Nanobody variants against a fluoroacetyl-CoA thioesterase

The target is fluoroacetyl-CoA thioesterase from Bacteroidota.

Target sequence: MKKQLTTGIRGELSIIVTEKDTAARYGSGLIEVFATPAMIGLMEATAQQSVMSHLPPGSITLGTEVNIKHLKATPIGKKVICYSELKVVDGRRLEFSVQAFDEEGEIGCGTHTRFIVDKEKFINKLNTGK

Starting nanobody sequence: EVQLLESGGGEVQPGGSLRLSCAASGFTVGSYNVSWYRQAPGKQREWVSTITDDDYRVYAESVKGRFTISRDNAKNTLYLQMSSLRAEDTAVYYCAKRDEDAPTVEDDDSFYWGQGTLVTVKP

Computed backbone of the complex, before any changes:
Amino acid sequence: MKKQLTTGIRGELSIIVTEKDTAARYGSGLIEVFATPAMIGLMEATAQQSVMSHLPPGSITLGTEVNIKHLKATPIGKKVICYSELKVVDGRRLEFSVQAFDEEGEIGCGTHTRFIVDKEKFINKLNTGK
Amino acid sequence: EVQLLESGGGEVQPGGSLRLSCAASGFTVGSYNVSWYRQAPGKQREWVSTITDDDYRVYAESVKGRFTISRDNAKNTLYLQMSSLRAEDTAVYYCAKRDEDAPTVEDDDSFYWGQGTLVTVKP
């Protein structure tokens, strides 16, 4: 049975940092550490996946805002785990807290906002000329 | 002013248990991420566990399944329940809170620290 979309829904994802996840590869910095935009990507994925089974049929969420701090550099080869919690449900607007850790402690935290949309309707809108 | 005071350390045999406490003042322990770190003789300080403001409990791999972090918001106190203790757990244990006004770069000056409490696991 599907659970209703309520505050307190939690998400969890982890990755191993690879060369493709680094600031050097992203071009957002010069060194081979876990890139801030890659951490944001993990945070978005964590939040997005946490609510998928709670959405109305045919619905998805789209990210609209991130507000985070990147607190610590993480080298290639290290594990990063991200946690999310659904904090606000306001119509179609969902607000999450997000927090990330590597093997040596906290590396990032903040908030993320997503909006529920009908997938087919949204894609059709994009395909007909924005 | 943020202050942190650890207690509960002592000597214990391998396989034993201890509960550490950290009395906090100057902030509400339930509203921030708060952490335990430890430092063994001759080694760098290492992260042990964090309880987030969302009540996620996160652990270093070396202590997963043996240590439990918790807090009592009414007493403004952080706890670390340690069980199945091993010789490598011998260290001074510190509680910590990030200084929200410090730079975001990693260093010891980014945290408020307690004085520490010594845990000794006898060989």

All structures and binding effects are computed, not measured, and may be mistaken.

The Y56F swap removes a hydroxyl from the binder's CDR2 (numbering is sequential along each chain). Y56 lies against target R10 and Y83 and hydrogen-bonds to the backbone of target G11 and S84. The swap is predicted to boost affinity and is carried forward. F56 gives up the hydrogen bonds but rests on target R10, Y83 and S84, suggesting that ring packing matters more here than the polar tip.

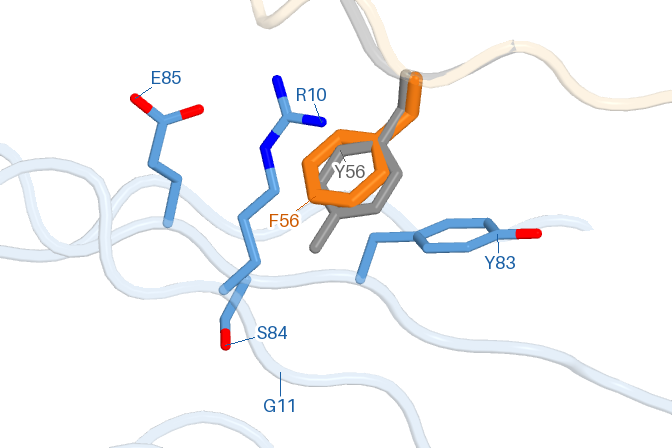
Y56F beside target R10, G11, Y83, S84 and E85, with the old side chain gray, the new one orange and target residues blue. Dashes in these pictures mark polar contacts in a single prediction; only those that persist from model to model count as bonds in the text.

D53L replaces a CDR2 aspartate that hydrogen-bonds to target Q99. Predicted binding strength is higher than for the running best, and the swap is kept. L53 only grazes Q99, so new packing does not explain the gain. Shedding a charge that is costly to shield from water may help.

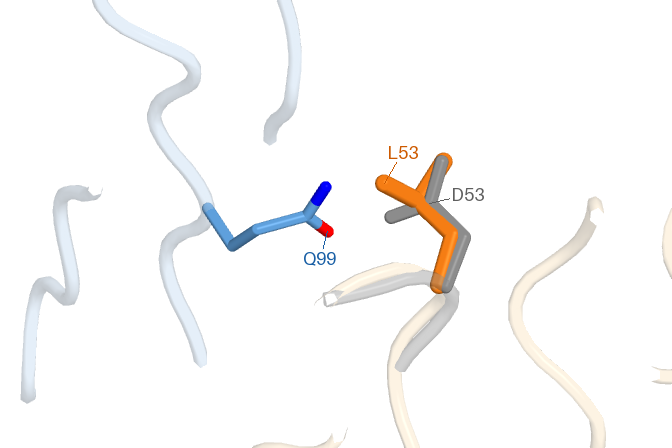
D53L beside target Q99.

D107G+D108E changes two CDR3 residues that have no lasting contact with the target. With both swaps introduced, modelled affinity rises, and they join the running best. Neither new residue makes a steady contact, but binder T104 gains a hydrogen bond to the backbone of target H70, and binder R98 now sits near the similarly charged target K69. The loop may settle differently, though neither swap can be credited alone.

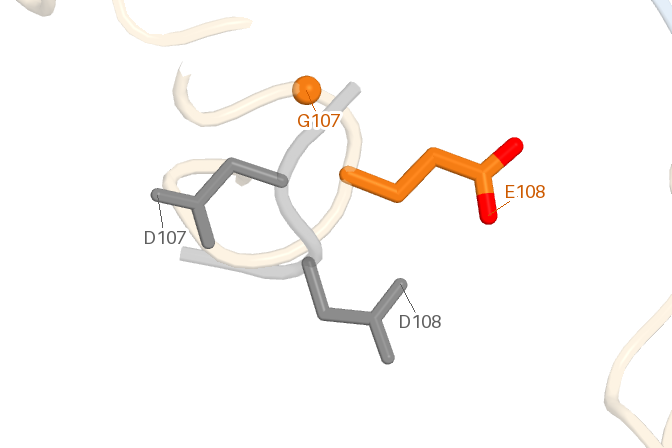
D107G+D108E, with no target residue close enough to be drawn.

D54L puts a hydrophobic side chain in CDR2. D54 forms a salt bridge with target K87, a hydrogen bond to S97 and a backbone hydrogen bond to R10, while lying against the target's acidic E85. The variant's computed effect on binding is a large reduction, and it is dropped. No reliable bound arrangement emerges, plausibly because leucine can neither pair with K87 nor bond to S97 through its side chain.

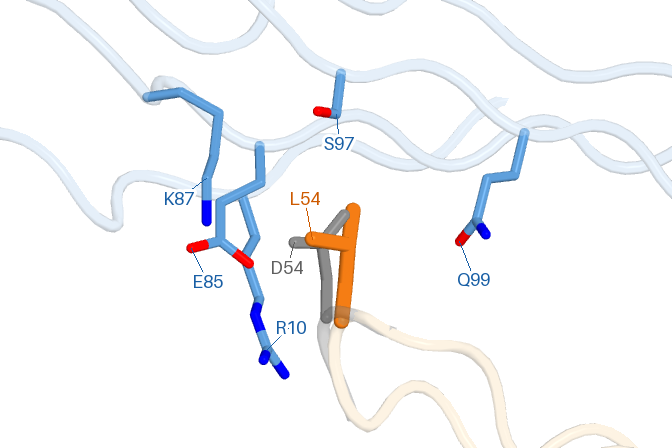
D54L among target R10, E85, K87, S97 and Q99.

R98N shortens and neutralizes a CDR3 residue that rests on target L71, near K69. Predicted engagement with the target fades sharply, so R98 stays. N98 merely brushes target L71 and E106. Losing the long side chain's packing probably outweighs any relief from repulsion by K69.

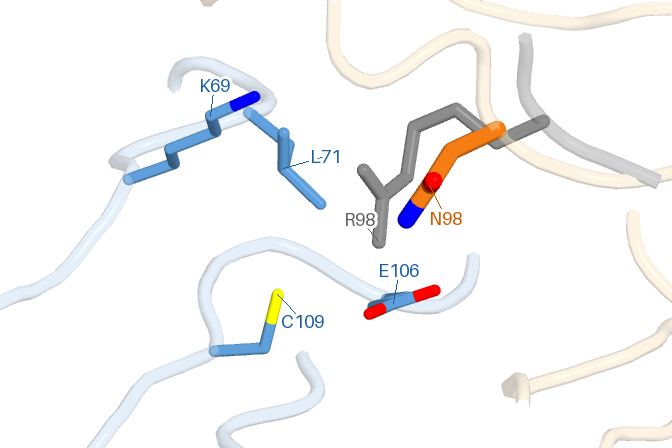
R98N near target K69, L71, E106 and C109.

T52W enlarges a CDR2 threonine that sits against target Q99 and F101. With this swap, the binder is expected to bind far less tightly, and T52 is retained. The binder cannot be placed with confidence, perhaps because an indole ring is too large for the space that threonine fills.

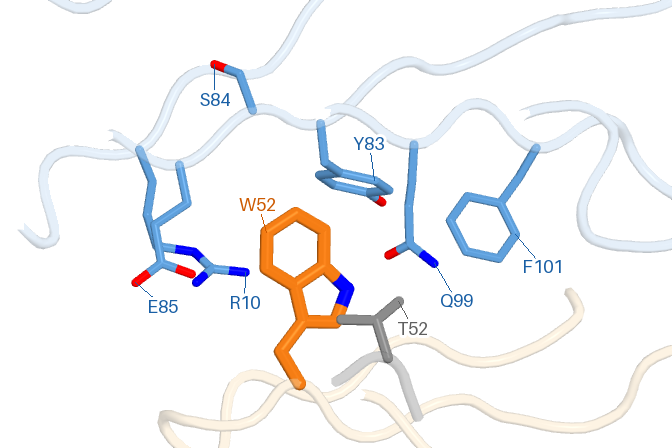
T52W with target R10, Y83, S84, E85, Q99 and F101.

D55G removes a CDR2 side chain at a position that only skims target R10. The swap leaves predicted affinity about the same and is not adopted. G55 makes similarly faint contact with R10, which suggests that the aspartate contributes little to the interface.

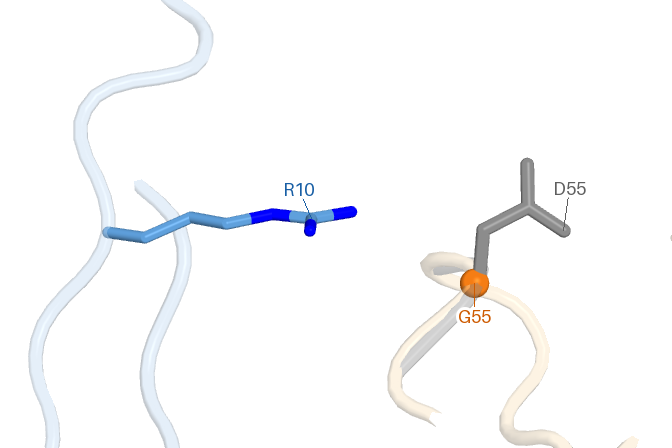
D55G beside target R10.

D55I+V58L alters that same peripheral aspartate together with CDR2 V58, which nestles against target Y83 and F101. Modelled binding strength is much lower than for the running best, and the pair is discarded. The binding geometry becomes uncertain. Leucine may crowd the two aromatic rings, or the branched isoleucine may strain the loop, but the effects cannot be separated.

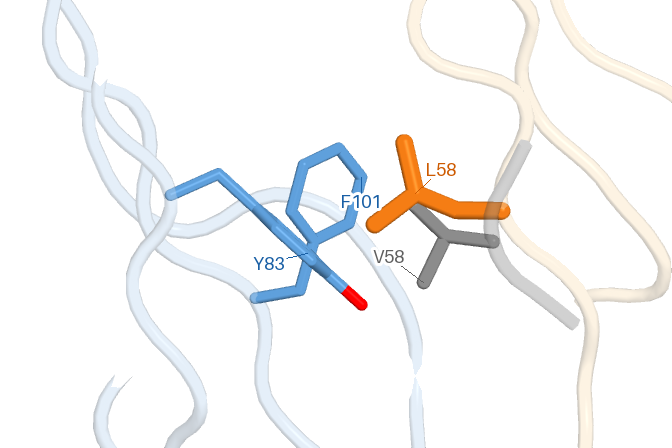
V58L beside target Y83 and F101.

D54N+E100T neutralizes two binder residues: D54, the salt-bridge partner of target K87, and CDR3 E100, which makes a backbone hydrogen bond to target K69. With these swaps introduced, computed affinity falls steeply, and neither is kept. N54 preserves the contacts with target R10, E85 and S97, T100 keeps the bond to K69, and binder T52 gains a hydrogen bond to target Q99. The missing salt bridge is a likely cause, although E100T may contribute.

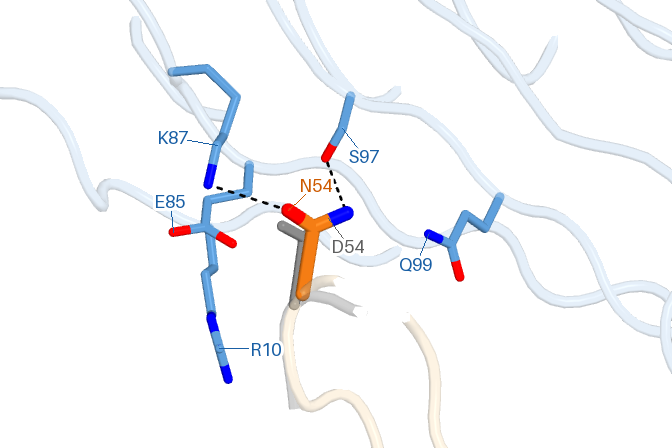
D54N among target R10, E85, K87, S97 and Q99.

N33L replaces a CDR1 asparagine that hydrogen-bonds to target Q99 and E106. Relative to the running best, the variant is predicted to reduce binding greatly, and it is set aside. L33 lies against target E106 but forms neither bond. Since the two side chains are similar in size, the polar amide appears to be what this spot needs.

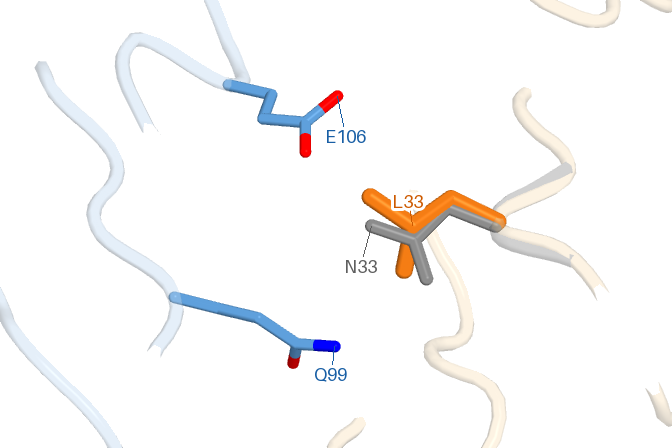
N33L beside target Q99 and E106.

D54Y+R98I exchanges both the aspartate paired with target K87 and the arginine lying on target L71. Modelled engagement fades markedly, leaving the running best unchanged. There is no dependable complex from which to read contacts. Tyrosine lacks the aspartate's charge and isoleucine lacks the arginine's reach, so either or both could be responsible.

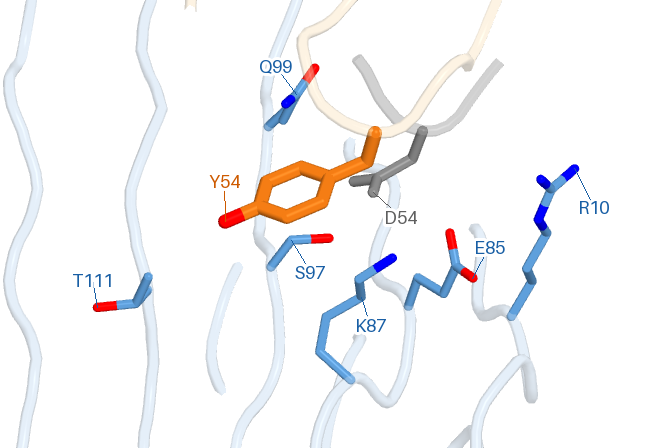
D54Y among target R10, E85, K87, S97, Q99 and T111.

T50E+D54W changes CDR2 T50, which contacts target F101, along with the aspartate that bonds to target R10, K87 and S97. With this pair, the binder is expected to bind much less tightly, and both swaps are dropped. Its placement on the target is unresolved. A carboxylate beside the nonpolar F101 and a bulky ring in place of the salt bridge are both plausible penalties.

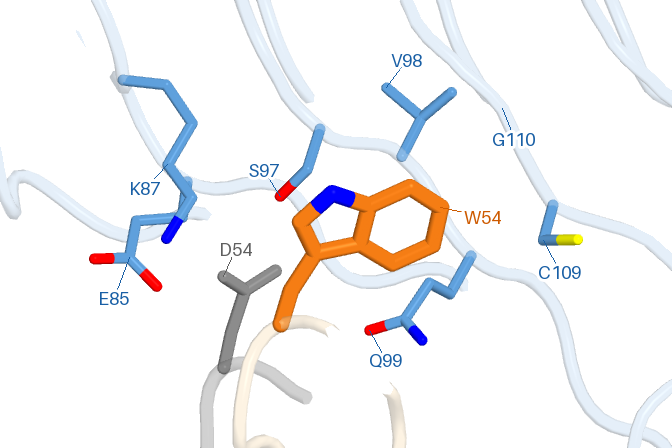
D54W among target E85, K87, S97, Q99 and C109.

T50F places an aromatic ring where the binder's threonine meets target F101. The swap severely compromises predicted affinity, so T50 stays. No convincing bound structure results. Phenylalanine could in principle stack with F101, but there may be room only for a small residue, which would also fit the variant containing T50E.

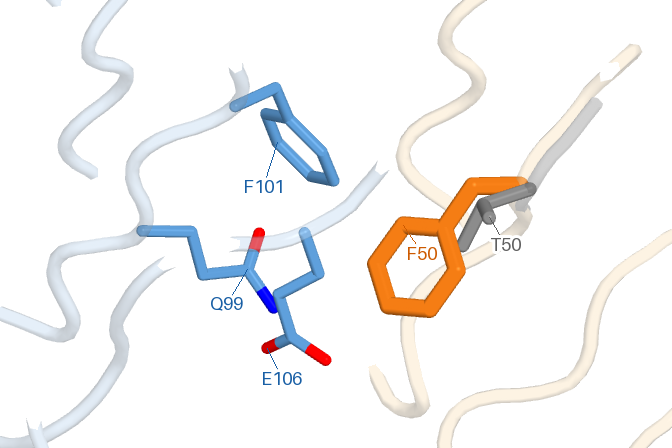
T50F near target Q99, F101 and E106.

D54L+D55G replaces neighboring CDR2 aspartates, one paired with target K87 and the other in glancing contact with target R10. Computed binding strength is far below that of the running best, and the variant is not kept. As with D54L alone, the binder has no well-defined position. Because D55G alone changes little, the loss probably comes from D54L, and the flexible glycine does not rescue it.

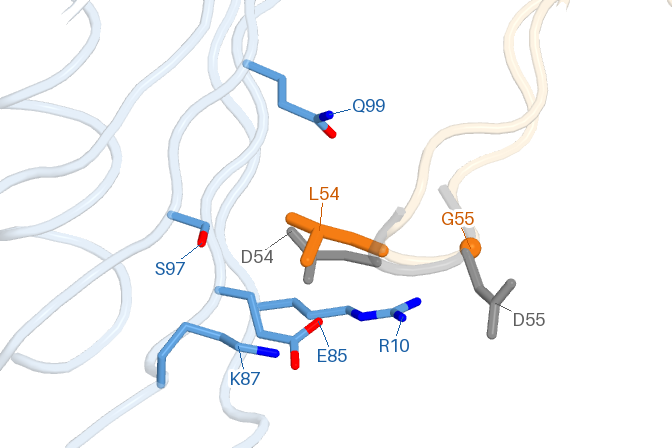
D54L+D55G among target R10, E85, K87, S97 and Q99.

R98G removes the CDR3 side chain that lies on target L71 near K69. With glycine introduced, predicted affinity drops heavily, and R98 is retained. G98 has no persistent target contact, and binder T104 loses its hydrogen bond to the backbone of target H70. As with R98N, lost packing is a likely reason, and glycine may also loosen the loop.

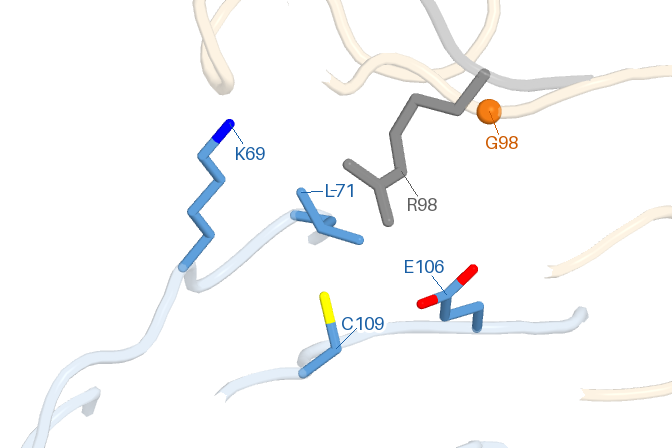
R98G near target K69, L71, E106 and C109.

The best design overall carries Y56F+D53L+D107G+D108E. It is predicted to bind far better than the start, with moderate confidence in the modelled interface.

Final nanobody sequence: EVQLLESGGGEVQPGGSLRLSCAASGFTVGSYNVSWYRQAPGKQREWVSTITLDDFRVYAESVKGRFTISRDNAKNTLYLQMSSLRAEDTAVYYCAKRDEDAPTVEGEDSFYWGQGTLVTVKP

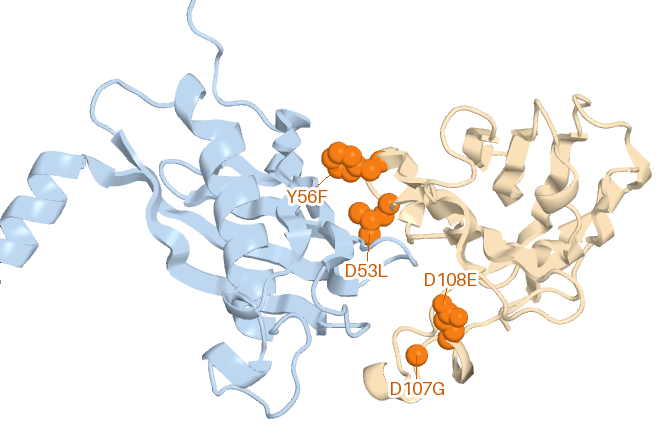
The whole final complex, with the target pale blue, the binder pale orange and side chains that differ from the start as orange spheres.

The predictions favor a binder that meets this largely β-strand surface with a few polar anchors amid close packing. The preferred anchors are an aspartate at binder position 54, facing target K87 and S97, and an asparagine at 33, facing target Q99 and E106. Around target F101 and Y83, the predictions favor compact threonines at binder positions 50 and 52 and a phenylalanine at 56. Binder V58 and framework W47 complete that patch, although V58 is varied only in a pair and W47 is untested. In CDR3, the long arginine at 98 is favored against target L71, while binder E100 and T104 add backbone hydrogen bonds with target K69 and H70.

Not every hydrogen bond needs preserving, since predicted binding improves with nonpolar residues at binder positions 53 and 56. It also improves with G107 and E108 together, away from direct contact. The changes to avoid, on these predictions, are removing the charge at 54, replacing the amide at 33 with a hydrophobic group, shortening the side chain at 98, and adding bulk at 50 or 52.